Mutations in an antibody Fv designed against profilin

The target is profilin, with the sequence: MNQIQVLLHTALIDSGHIEKCGLLIRDTSEIKTTSVGYKLEQSDVDTLVNAFNQPTALRKKGLYFNEVYYTCIRADNESIYAKENNRGLILIKTKVYILFGTFNDRMNPAIAIEAIEKLGDYFKAKEQQ

The starting Fv, with its heavy (H:) and light (L:) chains each numbered sequentially, is: VH: EVQLVQSGAEVKKPGSSVKVSCKASGGTSNYPYVSWVRQAPGQGLEWMGVIYSYESVTNYAQKFQGRVTITADESTSTAYMELSSLRSEDTAVYYCARRLYNSDDPNSYYWGQGTLVTVSS VL: NFMLTQPHSVSESPGKTVTISCTRSSGSIGIFGVQWYQQRPGSAPTTVIYEYSNRASGVPDRFSGSIDSSSNSASLTISGLKTEDEADYYCQSLDIETITWVFGGGTKLTVL

Backbone model:
Amino acid sequence: MNQIQVLLHTALIDSGHIEKCGLLIRDTSEIKTTSVGYKLEQSDVDTLVNAFNQPTALRKKGLYFNEVYYTCIRADNESIYAKENNRGLILIKTKVYILFGTFNDRMNPAIAIEAIEKLGDYFKAKEQQ
Amino acid sequence: EVQLVQSGAEVKKPGSSVKVSCKASGGTSNYPYVSWVRQAPGQGLEWMGVIYSYESVTNYAQKFQGRVTITADESTSTAYMELSSLRSEDTAVYYCARRLYNSDDPNSYYWGQGTLVTVSS
Amino acid sequence: NFMLTQPHSVSESPGKTVTISCTRSSGSIGIFGVQWYQQRPGSAPTTVIYEYSNRASGVPDRFSGSIDSSSNSASLTISGLKTEDEADYYCQSLDIETITWVFGGGTKLTVL
Repeated sequence: MNQIQVLLHTALIDSGHIEKCGLLIRDTSEIKTTSVGYKLEQSDVDTLVNAFNQPTALRKKGLYFNEVYYTCIRADNESIYAKENNRGLILIKTKVYILFGTFNDRMNPAIAIEAIEKLGDYFKAKEQQ
Repeated sequence: EVQLVQSGAEVKKPGSSVKVSCKASGGTSNYPYVSWVRQAPGQGLEWMGVIYSYESVTNYAQKFQGRVTITADESTSTAYMELSSLRSEDTAVYYCARRLYNSDDPNSYYWGQGTLVTVSS
Repeated sequence: NFMLTQPHSVSESPGKTVTISCTRSSGSIGIFGVQWYQQRPGSAPTTVIYEYSNRASGVPDRFSGSIDSSSNSASLTISGLKTEDEADYYCQSLDIETITWVFGGGTKLTVL
């Protein structure tokens, strides 16, 4: 009965191109929710929440997340796309949240990015209310 | 190859309950979801609800809230839809549908063959 | 709390192109995409298009989906029509406020 968890599944997992996802609280580095069955360590939460605070380091060194070293492909103030071979990590920053998702080598990155960006836009719109 | 096989047709009296099963074969170790859709005779499709994994994360259409229960059994790769307090307007073909995210082709969608439930006195 | 309106029926000759519309009465149709389903007589539905324009596995590329924000509608376009395309077609859109799915009323395609 977690409405946000249902939303993550409906908007992201159901696309077929997001493998794991979650919503984190920026101010507290707490997990709001994740996709079902996803074990997310606090050190990885901290990495994602802080990724937007060090853009030069991010672009040069990438992200170490879930025991994988991701190379930054694209980053701006509100979105980060990072990749390791054919798997990827996408982060969207909103006022309250960090929304993130991963994809694997059988998934289409363009579809994954579009799905998570659209959900990010939904959260941003709700925050303006 | 993944197949969704549903339980057989049922004839029910008003006020009773029905439980339709949907068993997956060929793809059981990923994180599948199962949705349920019905179609009354001569009518269009109507979404009933969904279950997202074996942890029973569910969501139901408001029309069926309080009458529908969707469950899943991981050990048998089977999902269930139970509809209670049946009325004659619940006469329909009930379908399960799902996508397998960790299959060889994440664009594959599967539908069960349908289960006719007839509610008559 | 919205409706998806489809034409009741459409027809066209083999080899030609047909477009089936799906208009959403309130809220933006394009936020989380639109699914399209095909149902041949006596058969279970099959998925043709998911989200915006992504074809399900096994669906020929002569099937395409699109969104028109100005009319708040989605379209399924079938080029090179074949007699096997004769079926009922349903669109589906997300009610984000309840996180529930809504089907359109369906369109019967006749290939003459």

All structures and outcomes here are computed predictions, and none is a measurement.

The first mutant is H:Asp104Gly, in CDR-H3, and it is predicted to bind more tightly than the starting Fv. The aspartate has no stable partner, and the glycine only grazes profilin's Arg106. Elsewhere, the L:Gly30 backbone gains a hydrogen bond to target Lys118, while H:Arg99 loses one to the backbone of target Ser15. Glycine may help indirectly by letting the loop settle. This mutant becomes the parent.

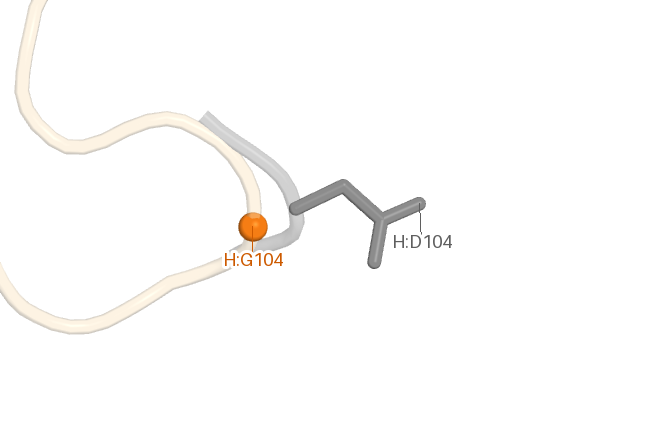
H:Asp104Gly, with the old side chain gray and the new one orange; target residues, blue in close-ups, are too distant to be drawn here. Here and below, any dashes link polar atoms that lie close in one sampled model; the text counts only contacts that most of the models share.

With H:Val57Tyr, in CDR-H2, the predicted interaction is severely undermined. Valine rests against target Val36, whereas tyrosine reaches to Met1 and Val6. Although L:Phe32 picks up target Leu7, H:Tyr52, H:Ser53 and H:Asn59 lose contacts with target Asp14, Val36 and Val6, respectively. The large ring probably disturbs how its neighbours sit, and it is not kept.

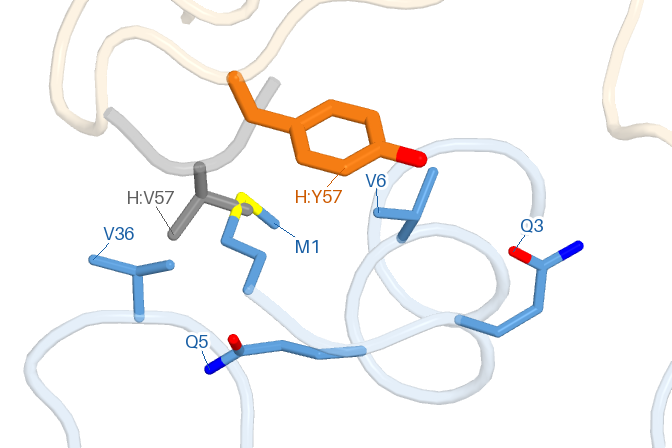
H:Val57Tyr with target Met1, Gln3, Gln5, Val6 and Val36.

For the H:Asn107Phe mutant, in CDR-H3, the computed strength of binding shrinks sharply. Asparagine just brushes target His17, and phenylalanine lies against it. This closer contact does not explain the loss. The parent stays as it is.

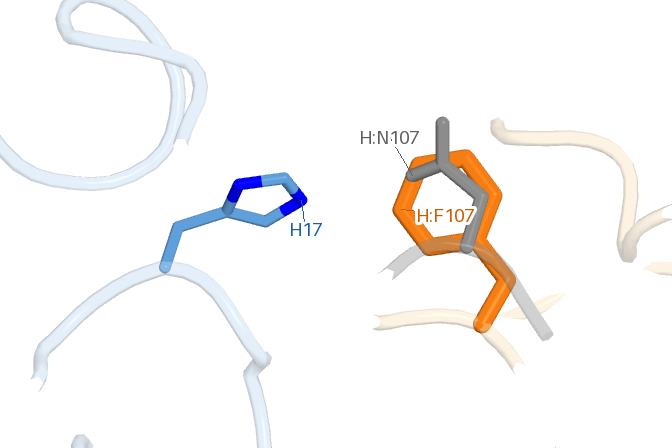
H:Asn107Phe beside target His17.

In the L:Ile99Leu mutant, in CDR-L3, the modelled interaction is greatly weakened. Isoleucine fits against Gln3, Val6, Leu7 and Thr10 on profilin's N-terminal helix, but with leucine the Fv cannot be placed reliably. The two are equal in size and both hydrophobic, so the position of the branch probably matters. Isoleucine stays.

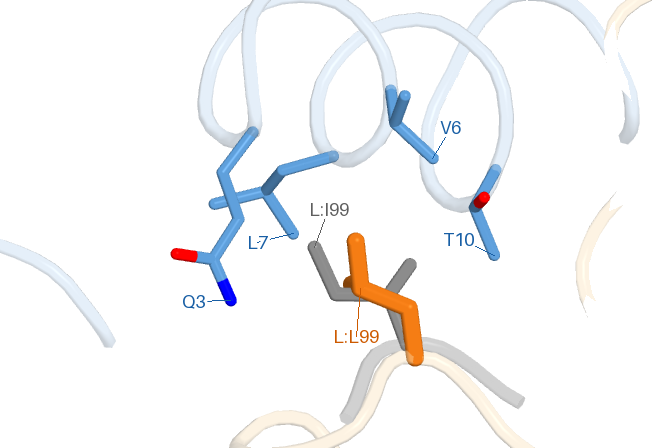
L:Ile99Leu with target Gln3, Val6, Leu7 and Thr10.

The Fv with both H:Val57Tyr and the CDR-L3 mutation L:Glu97Asp is a much weaker predicted hit than the parent. The tyrosine again trades target Val36 for Met1 and Val6. The aspartate forms a salt bridge with target Lys126, where glutamate has no lasting contact in the parent. The pose shifts, bringing H:Tyr54 and H:Glu55 onto profilin while H:Ser53, H:Asn59 and H:Tyr101 lose packing. Given its effect alone, the tyrosine is the likelier cause, and the pair is dropped.

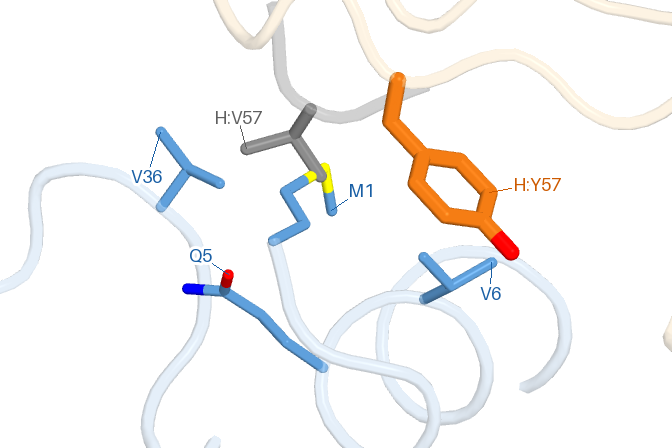
H:Val57Tyr with target Met1, Gln5, Val6 and Val36.

Next is H:Tyr52Phe, in CDR-H2, and the resulting Fv is predicted to bind far more loosely than the parent. Tyrosine lies against target His9 and Asp14 and hydrogen-bonds to Thr10 and Asp14. Phenylalanine lacks the hydroxyl and yields no trustworthy model of the complex. This suggests that the hydroxyl helps anchor this parent's pose, and tyrosine is retained.

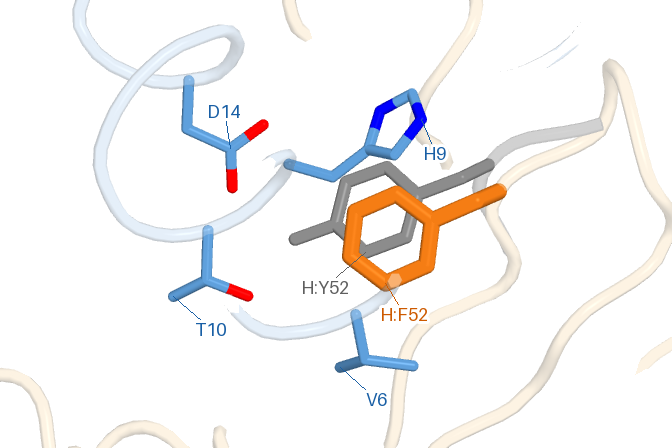
H:Tyr52Phe laid onto the parent's pose, with target Val6, His9, Thr10 and Asp14.

Due to H:Glu55Asn in CDR-H2 together with L:Glu97Asp, the predicted interaction is reinforced. Neither glutamate has a stable partner in the parent. The neutral H:Asn55 hydrogen-bonds to target Gln5 and the backbone of Asn2. The shorter acid L:Asp97 hydrogen-bonds to Tyr122 and pairs with Lys126 on profilin's C-terminal helix. The Fv shifts, so that H:Tyr54 meets target Gln5, His9 and Val36, while H:Tyr52 gives up its hydrogen bonds and its contact with target His9. Those bonds therefore seem dispensable in the new pose. Neither mutation can be credited alone, and both pass into the new parent.

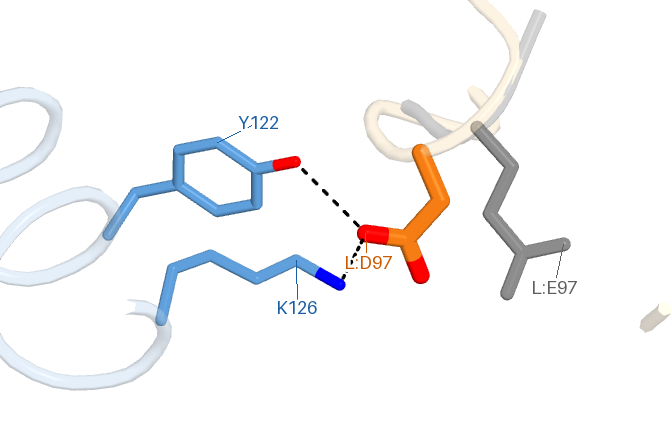
L:Glu97Asp with target Tyr122 and Lys126.

For the mutant combining H:Pro106Lys in CDR-H3 with L:Ile99Leu, the expected strength of binding falls steeply. Proline makes no consistent contact, and lysine only skims target Ser15, Gly16 and His17. The pose changes, taking L:Leu99 to target Glu117 and Lys118, away from isoleucine's place on Val6 and Leu7. H:Arg99 also loses its salt bridge to target Asp14. The leucine could account for the loss, though removing proline may loosen CDR-H3 too. Neither is kept.

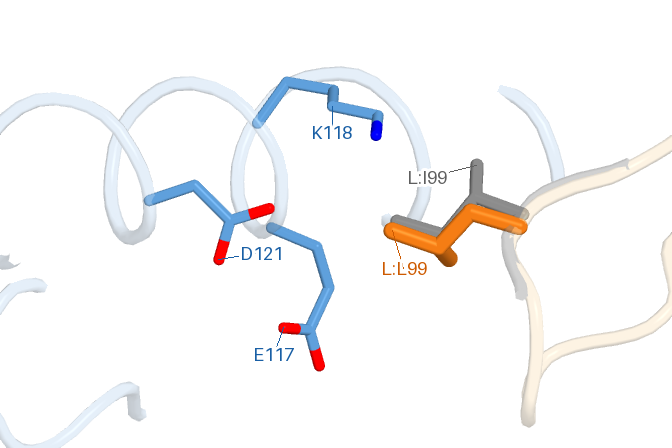
L:Ile99Leu with the parent laid onto the new pose, showing target Glu117, Lys118 and Asp121.

In the mutant with L:Glu51His in CDR-L2 and L:Asp97Trp, the computed interaction is much weakened. L:Glu51 sits against the like-charged target Asp14, whereas histidine contacts Ser15, and H:Tyr101 gains packing with target Ile13. Tryptophan still touches target Tyr122 and Lys126, but without aspartate's hydrogen bond and salt bridge. Losing these may outweigh any relief of repulsion, although the two effects cannot be separated. The parent is unchanged.

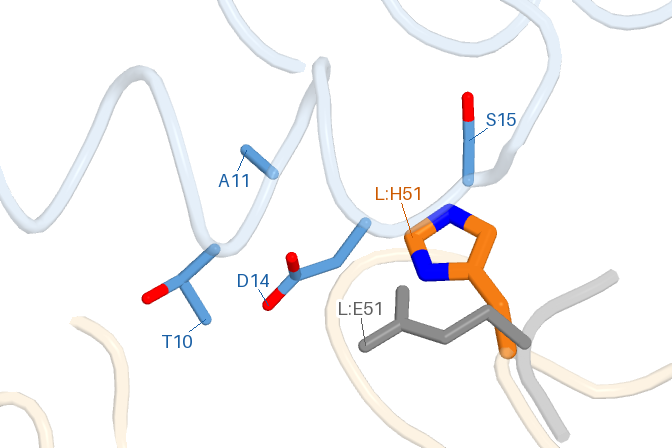
L:Glu51His with target Thr10, Ala11, Asp14 and Ser15.

The Fv with L:Phe32Leu, in CDR-L1, is a weaker predicted hit than the parent. Phenylalanine spans profilin's two terminal helices at Ala11 and Leu119, while leucine reaches only Ala11. L:Leu94 also loses target Thr10, though L:Glu51 gains a hydrogen bond to the backbone of target Ser15. The ring's longer reach appears useful, and phenylalanine stays.

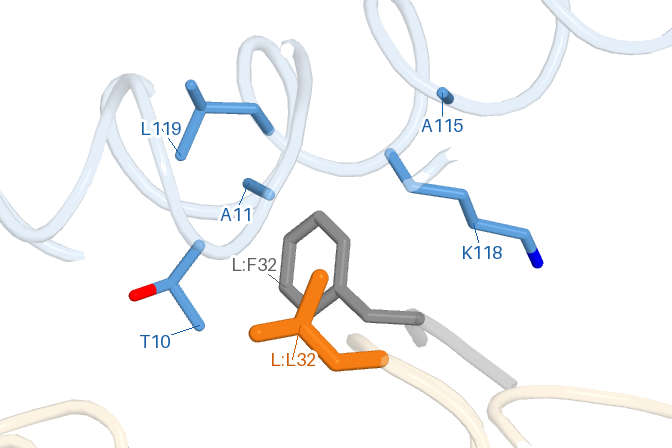
L:Phe32Leu with target Thr10, Ala11, Ala115, Lys118 and Leu119.

H:Asn107Phe is now evaluated on the current parent, and the result is predicted to bind about as tightly as that parent. Here asparagine has no regular partner, and phenylalanine leans on target Asp14 without evident benefit. The contrast with its earlier large penalty suggests that the mutation's cost depends on the pose. It is not carried forward.

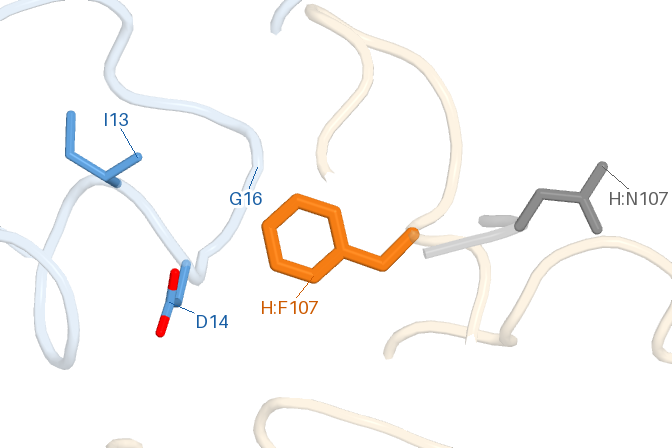
H:Asn107Phe with the parent laid onto the new pose, showing target Ile13, Asp14 and Gly16.

With L:Ile99Asn, the modelled interaction is badly undermined. Asparagine hydrogen-bonds to target Gln3 but gives up the packing against Val6 and Leu7. The salt bridge from H:Arg99 to target Asp14 disappears, as does the contact of L:Leu94 with target Thr10. A small polar amide seems a poor match for this hydrophobic patch, and it is discarded.

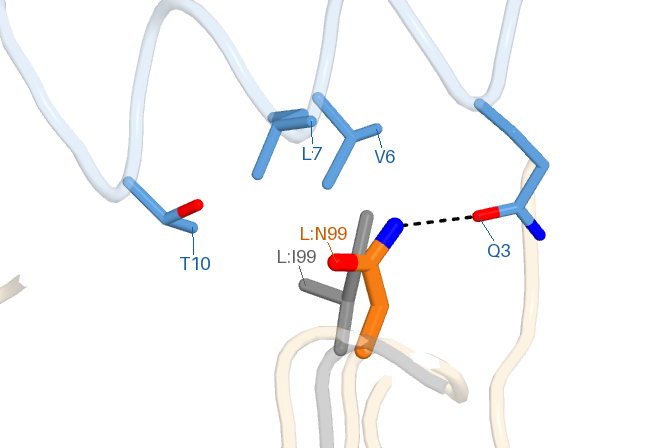
L:Ile99Asn with target Gln3, Val6, Leu7 and Thr10.

For the mutant pairing H:Val57Tyr with H:Ser108Glu in CDR-H3, the predicted strength of binding shrinks greatly. Valine now touches target Asn2 and Val6, while tyrosine touches Gln3 and Val6. H:Tyr54, H:Asn55 and H:Asn59 lose contacts with target Gln5, Asn2 and Gln3, respectively. Neither serine nor glutamate at H:108 engages profilin steadily, so crowding by tyrosine is again plausible, though the added charge may contribute. The parent is retained.

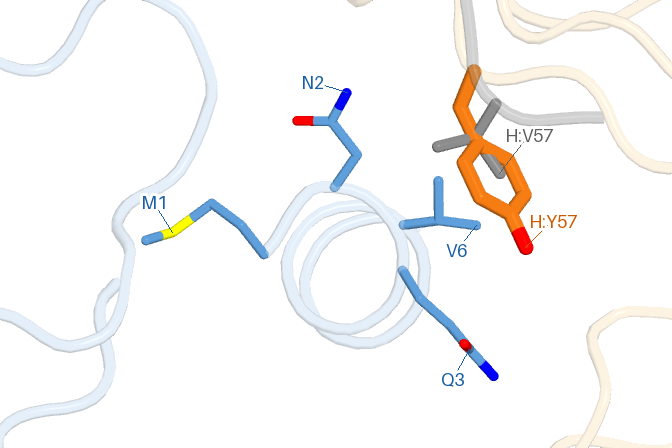
H:Val57Tyr with target Met1, Asn2, Gln3 and Val6.

In the L:Ile99His mutant, the computed interaction is severely weakened. Where isoleucine sits on target Val6 and Leu7, histidine gives no dependable pose from which to read contacts. Its flat, polar ring presumably cannot reproduce isoleucine's fit, and it is not adopted.

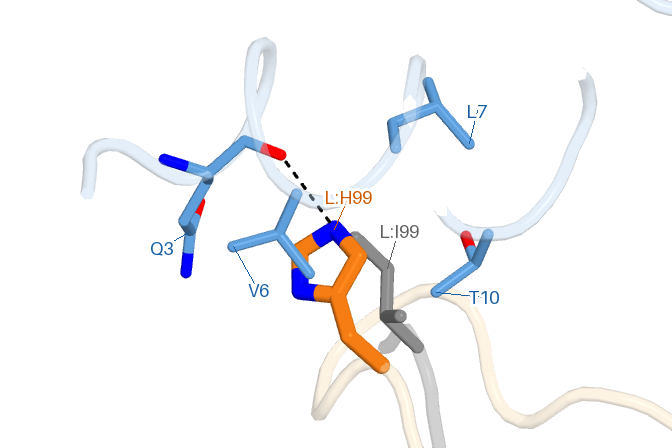
L:Ile99His with target Gln3, Val6, Leu7 and Thr10.

The best design carries H:Glu55Asn, H:Asp104Gly and L:Glu97Asp, has a confidently modelled interface, and is predicted to bind far better than the starting Fv.

Its sequence is: VH: EVQLVQSGAEVKKPGSSVKVSCKASGGTSNYPYVSWVRQAPGQGLEWMGVIYSYNSVTNYAQKFQGRVTITADESTSTAYMELSSLRSEDTAVYYCARRLYNSGDPNSYYWGQGTLVTVSS VL: NFMLTQPHSVSESPGKTVTISCTRSSGSIGIFGVQWYQQRPGSAPTTVIYEYSNRASGVPDRFSGSIDSSSNSASLTISGLKTEDEADYYCQSLDIDTITWVFGGGTKLTVL

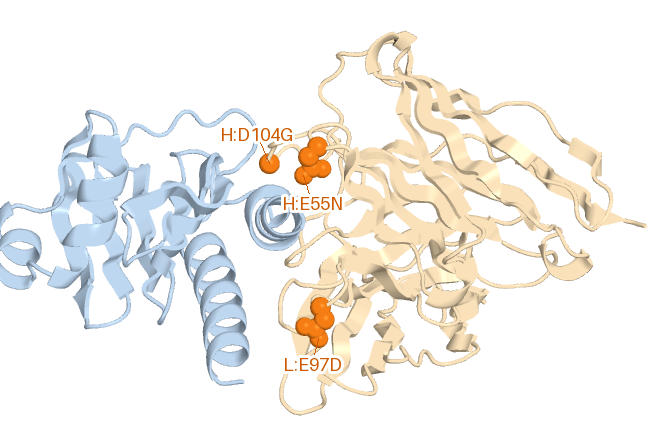
The final complex, with profilin pale blue, the Fv pale orange and the side chains that differ from the start as orange spheres.

The predictions favor a binder that grips both of profilin's terminal helices with closely fitted hydrophobic side chains. They prefer isoleucine at L:99 against target Val6 and Leu7, a phenyl ring at L:32 bridging target Ala11 and Leu119, and a compact valine at H:57 near the target's N terminus. Tyrosine is preferred to phenylalanine at H:52, at least in the earlier pose. Around this core, they favor asparagine at H:55, facing target Asn2 and Gln5, in combination with aspartate at L:97, facing target Tyr122 and Lys126. Glycine is preferred to aspartate at H:104. H:Tyr54 on target Gln5, His9 and Val36, H:Arg99 on target Asp14, and L:Leu94 and L:Trp101 on target Thr10 also support the modelled interface, though no mutant tests them. The predictions argue against a bulky ring at H:57, a shorter side chain at L:32, and leucine or polar replacements at L:99, and they show no gain from phenylalanine at H:107.